The target is a response regulator receiver domain-containing protein from an unclassified Mucilaginibacter: METIMVQEADAATLDVVTTALQMEGYRVCSLTDTNENALEMIRRYHPKLVLLDCWLRHHSDKQISHWIKSHFPRLPVIALSSDKQIDQEYHKLGFDGYLKKPFDMEVLYRVTQTYLHRRRKRHPMAEPA

The starting design is a 63-residue minibinder: DIPEKEALYQRFVKIRKNQLAFIEKYGPNAKYGGGNSAELTLESLELGVSDAYRRLMKAKAAQ

Predicted complex (target, then binder):
Amino acid sequence: METIMVQEADAATLDVVTTALQMEGYRVCSLTDTNENALEMIRRYHPKLVLLDCWLRHHSDKQISHWIKSHFPRLPVIALSSDKQIDQEYHKLGFDGYLKKPFDMEVLYRVTQTYLHRRRKRHPMAEPA
Amino acid sequence: DIPEKEALYQRFVKIRKNQLAFIEKYGPNAKYGGGNSAELTLESLELGVSDAYRRLMKAKAAQ
């Protein structure tokens, strides 16, 4: 049905996210790195949402999110990040939202559903207390 | 339903088992290509296992 693209270099985290999304009825296409193949994958599989691994200390990840948005401005791109400042920085990095690591499945589900079923609405993306 | 929730729980348990084996072999601070420590990834897995277990037990209690 709907396809979600997930880029995550950590195989166990990729497995967690893929398993959870598949159990919610989504197709998942996955990448383990941030290379140039992201645009090719988007053209081929037409995902409705992109989750990207993001490390604030690595500026190349920032470029990839901006690159995706420049080619697919309506495609939501969400940062997966363990950085404590992602809630303050995600917009500057070209992301539409974020998901802090570690996360529970309810947070993953809510973020996913929010962006799949709505245009970019105002949405609180704060980590649960 | 209960069989689907059991399958989800068992998938998370298997992923956690594999991650624990990775930590045993390479240490909790090992990084798997992404910059996250193996221990940080295990924390997300533990949350997933706990959530799947809770959903399964809730479904069984409603039976």

The site combines a helical stretch of the target, including V16, T19 and M23, with the segment from K101 to M105. The binder's first helix lays L8, R11, F12 and I15 along the former, while its second helix runs past target P102 and M105. The loop between them approaches target D10 and W55. All structures and binding outcomes here are computed predictions, not measurements.

Step 1 is L8Y, and the variant's predicted affinity for the target increases. Leucine touches only target M23; tyrosine also lies against Q22 and hydrogen bonds to its backbone. Binder F12 meanwhile trades target M105 for T19, A20 and M23. The broader ring probably covers this helix better. L8Y becomes the incumbent, the best design so far and the base for further substitutions.

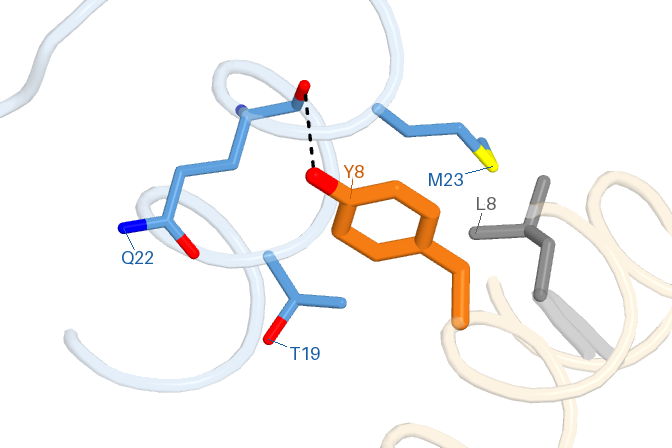
L8Y beside target T19, Q22 and M23, with the old side chain gray, the new one orange and target residues blue. Here and below, any dashes link polar atoms that lie close in one sampled model; the text counts only contacts that most of the models share.

Step 2, N36E/T41V/L45V, has a strongly favorable predicted effect on binding. In the binder's loop, E36 adds a salt bridge to target K101 and a hydrogen bond to S82, despite the nearby acids E8 and D53. In the second helix, V41 replaces a hydrogen bond to target D10 with simple contact and leaves A12 and T13, while V45 still meets target V16. The credit cannot be divided here, and all three carry forward.

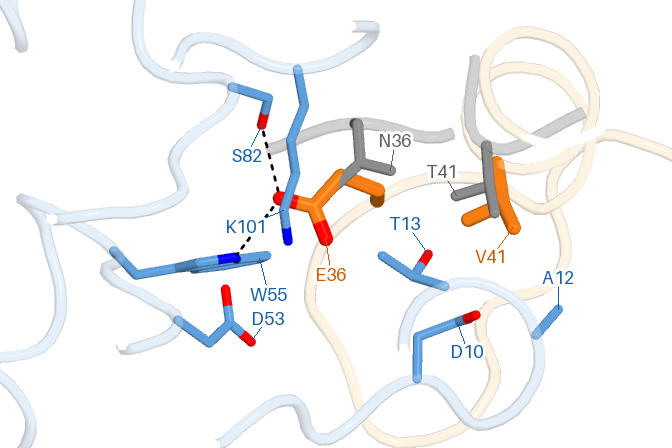
N36E and T41V among target D10, A12, T13, D53, S82 and K101.

In step 3, L40F/R54L/R55K, predicted affinity is similar to the incumbent's. Binder F40 adds contact with target S82, and L54 loses a marginal touch on target E106. Binder K55 pairs with E106 but abandons arginine's salt bridge to target E24 and its contacts with M23 and Y109. Gains and losses may cancel, and the incumbent stays.

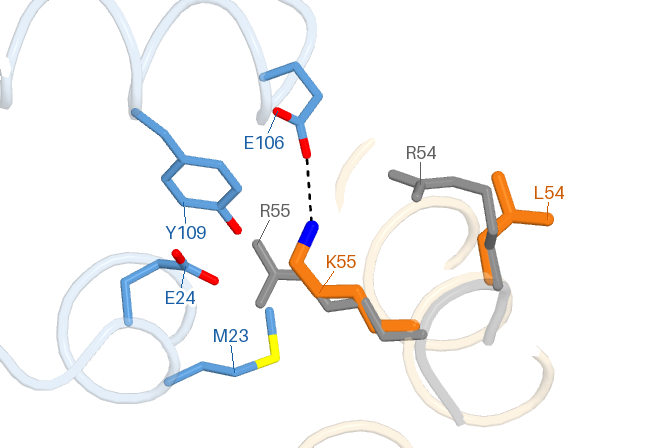
R55K and R54L with target M23, E24, E106 and Y109.

Step 4 is I15V, and modelled affinity decreases. Isoleucine spans target D15 and V16, whereas valine touches A12 and D15. Being a carbon shorter seems to cost useful hydrophobic contact with V16, and isoleucine is retained.

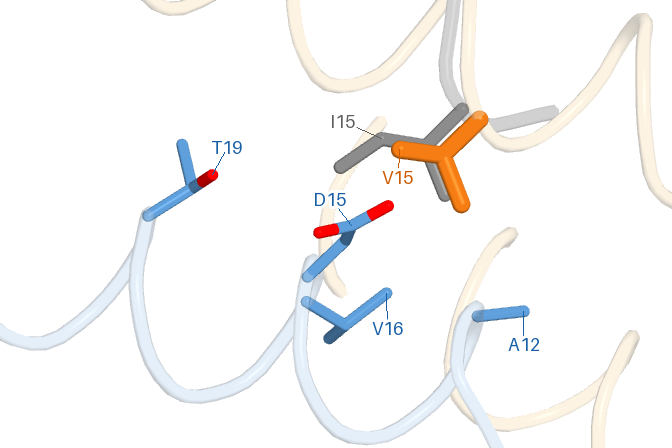
I15V near target A12, D15, V16 and T19.

Step 5, F12W, is predicted to be unfavorable for binding. Tryptophan keeps target V16, T19, A20 and M23 and adds M105, but binder I15 loses target V16 and binder V41 loses target D10. The larger ring may unsettle its neighbors despite new contacts elsewhere. It is dropped.

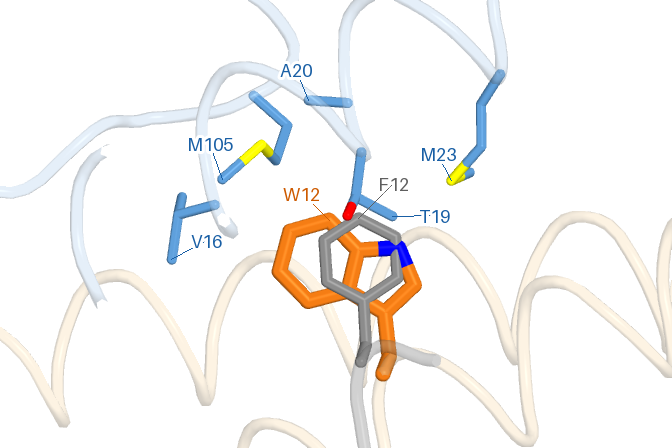
F12W against target V16, T19, A20, M23 and M105.

For A52V in step 6, computed affinity is lower than the incumbent's. Either side chain reaches target M23 from the second helix, but with valine, binder F12 loses M23 and binder D51 loses its hydrogen bond to target Y109. Crowding is a plausible cause, and alanine stays.

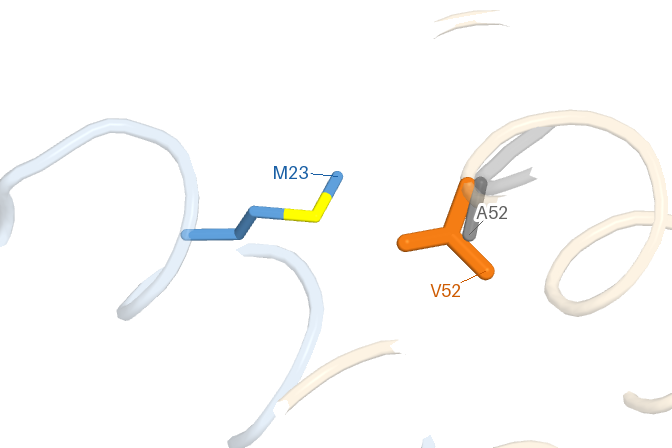
A52V next to target M23.

Step 7 is Y32G/L47S, and predicted affinity increases. Glycine removes a loop ring that rested on target A11, leaving only faint contact. Where leucine skimmed target F103 to M105, serine settles against D104 and M105 and hydrogen bonds to the M105 backbone. A small polar group may suit that exposed backbone, though neither substitution is tested alone. Both enter the incumbent.

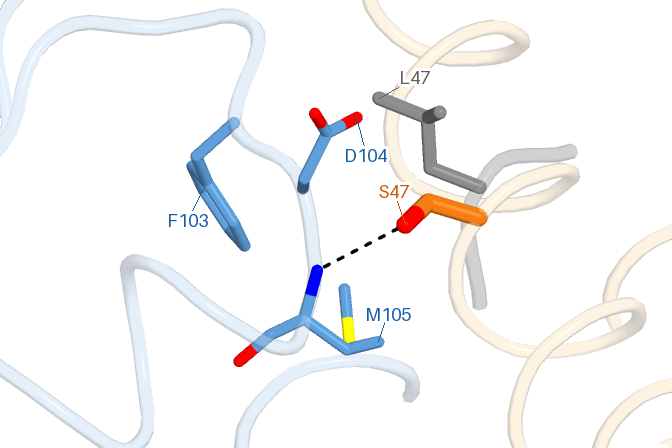
L47S alongside target F103, D104 and M105.

The predicted effect of step 8, Y8L/V13K/S47R, is unfavorable. Binder L8 gives up target T19 and Q22, and binder position 13 makes no lasting contact either way. Binder R47 gains a salt bridge to target D104 but loses the M105 backbone bond. Given step 1, losing the ring probably contributes. The set is discarded.

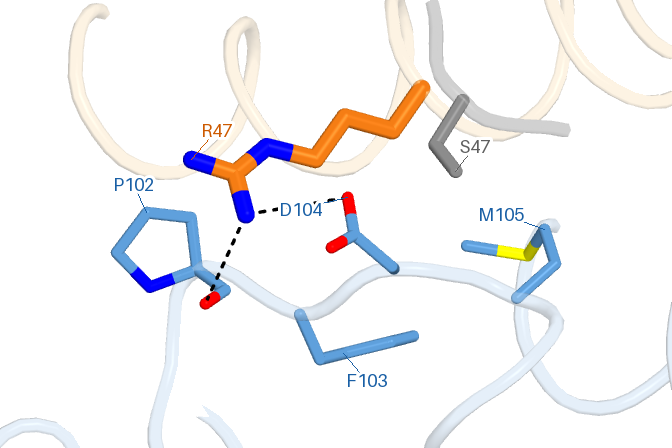
S47R with target P102, F103, D104 and M105.

With F12I in step 9, predicted affinity is far lower than the incumbent's. Phenylalanine covers target V16, T19, A20 and M23; isoleucine holds no stable contact. The binder shifts, and its Y8 and R11 lose hydrogen bonds to target Q22 and T19, respectively. The phenyl ring appears to anchor the first helix, and it stays.

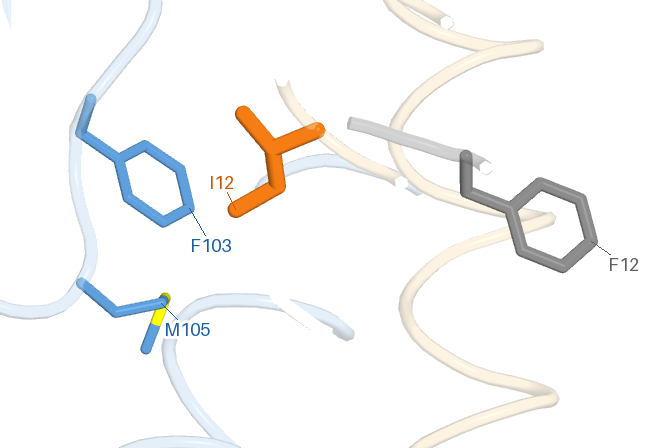
F12I near target F103 and M105, with the old binder laid onto the new pose.

Step 10 is Y8F/S47F, and expected affinity is maintained. Binder F8 keeps target Q22 and M23, and binder F47 lies along target F103 to M105, but each loses a backbone hydrogen bond. This suggests that the ring at position 8 matters more than its hydroxyl. The incumbent is unchanged.

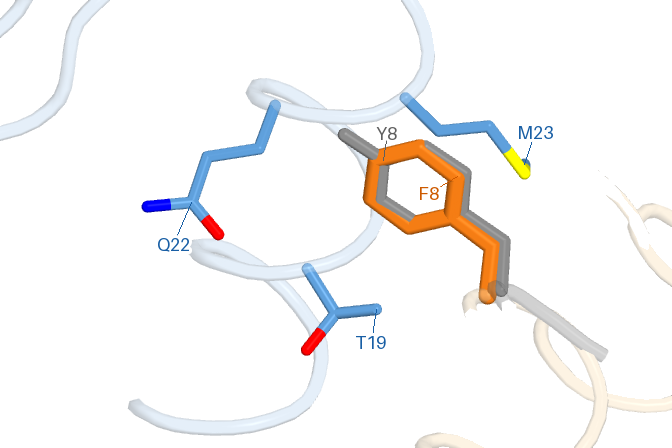
Y8F beside target T19, Q22 and M23.

Step 11, V45I/G48H/D51M, is predicted to be strongly unfavorable. In the incumbent, V45 meets target V16, G48 grazes target M105, and D51 hydrogen bonds to target Y109. The variant cannot be placed reliably, so its contacts are unknown. Histidine may not fit where glycine sat, but that is a guess. None is kept.

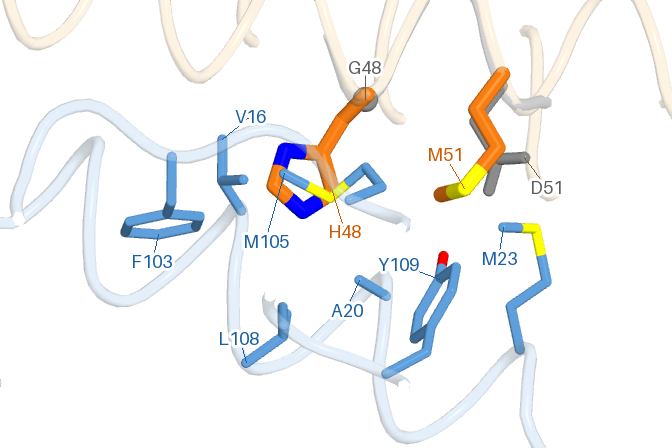
D51M and G48H near target M23, M105 and Y109, with the variant laid onto the earlier design's pose.

For step 12, R11E/F12Y/G35L, modelled affinity is far below the incumbent's. The binder docks differently, with none of the new residues in steady contact. Gone are R11's hydrogen bonds to target T19 and Q22, F12's hydrophobic contacts, and G35's light touch on target W55. Any of the three could be responsible, and all are rejected.

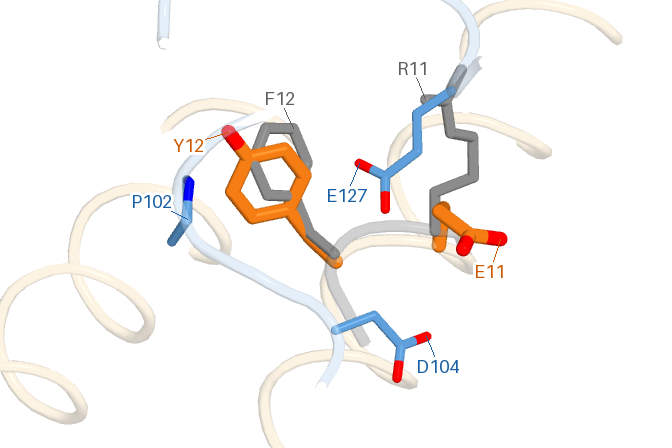
F12Y and R11E with target P102, D104 and E127, the old binder laid onto the new pose.

Step 13 is G34Q/L40F/R55Y, and predicted affinity decreases sharply. The binder moves: Q34 bonds to the backbone of target S30, position 40 loses target P102, and Y55 lands on P102, away from target M23, E24 and Y109. Losing a flexible glycine or arginine's salt bridge could explain the move. The incumbent stands.

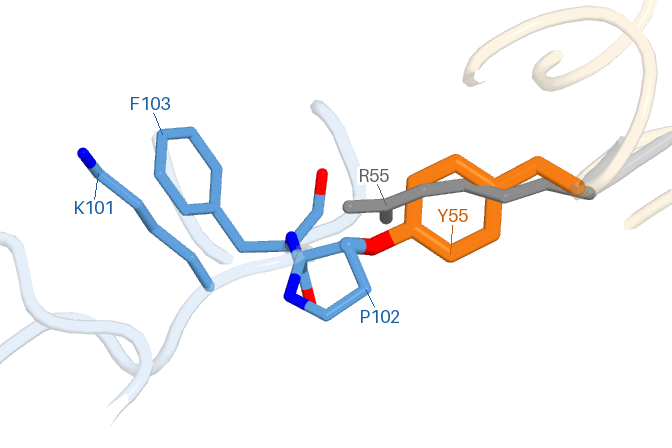
R55Y near target K101, P102 and F103, with the old binder laid onto the new pose.

Step 14, S44Q, is neutral for predicted binding. Glutamine preserves serine's hydrogen bond to the target F103 backbone and adds contact with P102, while binder S47 loses some contact with target M105. Either polar side chain seems adequate, and serine remains.

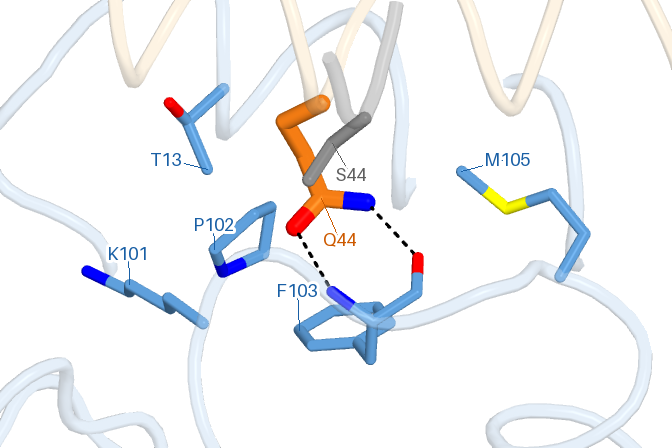
S44Q among target T13, K101, P102, F103 and M105.

For D51S in step 15, computed affinity is similar to the incumbent's. Serine still touches target M105 but no longer reaches Y109, so that hydrogen bond appears dispensable. The substitution is not carried forward.

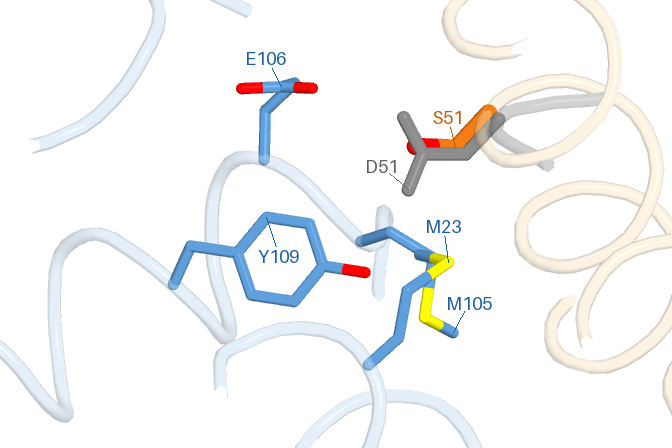
D51S with target M23, M105, E106 and Y109.

Step 16 is E36S, and predicted affinity is maintained. Serine only brushes target S82 and K101, giving up the hydrogen bond and salt bridge. Relief from repulsion by target E8 and D53 may compensate, as may a new backbone hydrogen bond from binder G34 to target K101. The incumbent keeps glutamate.

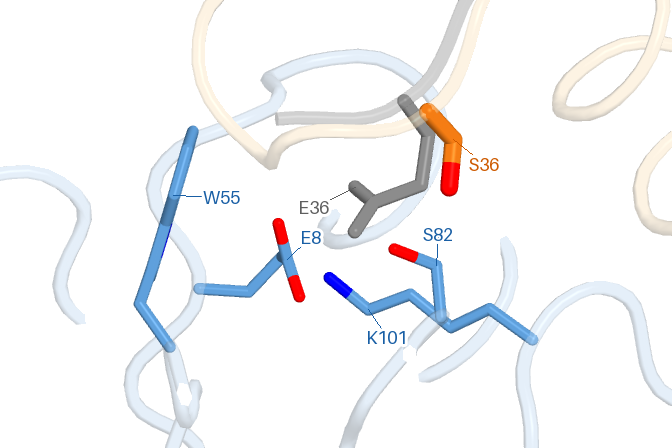
E36S near target E8, W55, S82 and K101.

Step 17, Y8Q/V41T/R55Y, has a strongly unfavorable predicted effect. Binder Q8 retains only target M23, and T41 hardly reaches target D10. Binder Y55 swaps the salt bridge with target E24 for a hydrogen bond and loses Y109, while binder E36 parts from target S82. Several weakened contacts probably add up, and the variant is set aside.

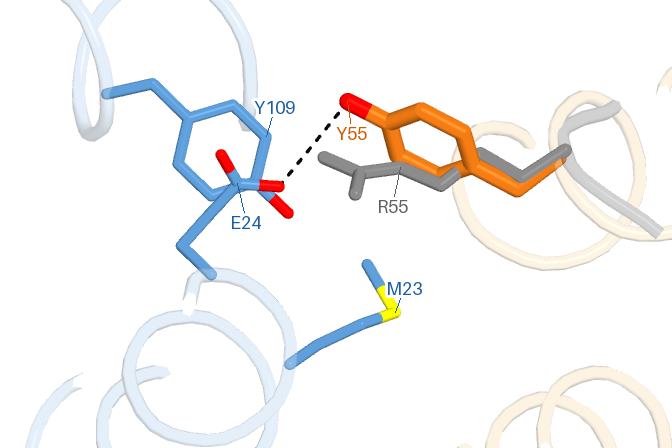
R55Y beside target M23, E24 and Y109.

The best design is therefore the one from step 7, L8Y/Y32G/N36E/T41V/L45V/L47S. It has a confidently modelled interface and is predicted to bind far better than the start.

Its sequence is: DIPEKEAYYQRFVKIRKNQLAFIEKYGPNAKGGGGESAELVLESVESGVSDAYRRLMKAKAAQ

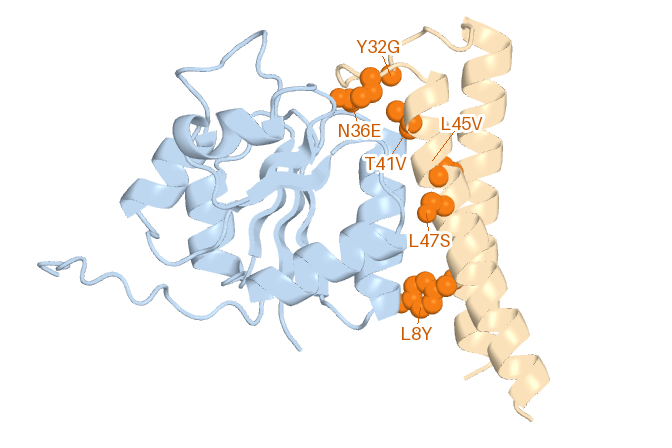
The final complex, with the target pale blue, the binder pale orange and side chains that differ from the start as orange spheres.

Against the target's V16 to M23 surface, the predictions favor a binder helix with an aromatic ring at position 8, phenylalanine at 12 and isoleucine at 15, alongside R11 bonding to target T19 and Q22. Position 12 is exacting: tryptophan does worse and isoleucine far worse.

On the binder's second helix, the favored design has valines at 41 and 45, serines at 44 and 47 that bond to the target's backbone, and small residues at 48 and 52. Binder R55 reaches target E24 and Y109. Several of these choices, like glycine at 32, are tested only in combination. Binder positions 36, 44 and 51 each accept another polar residue with little predicted change.

The predictions argue against shortening I15 or enlarging A52 and, less directly, against bulk at 48 or tyrosine at 55. Overall, they reward a close fit around target V16 and M23 more consistently than an extra hydrogen bond or salt bridge.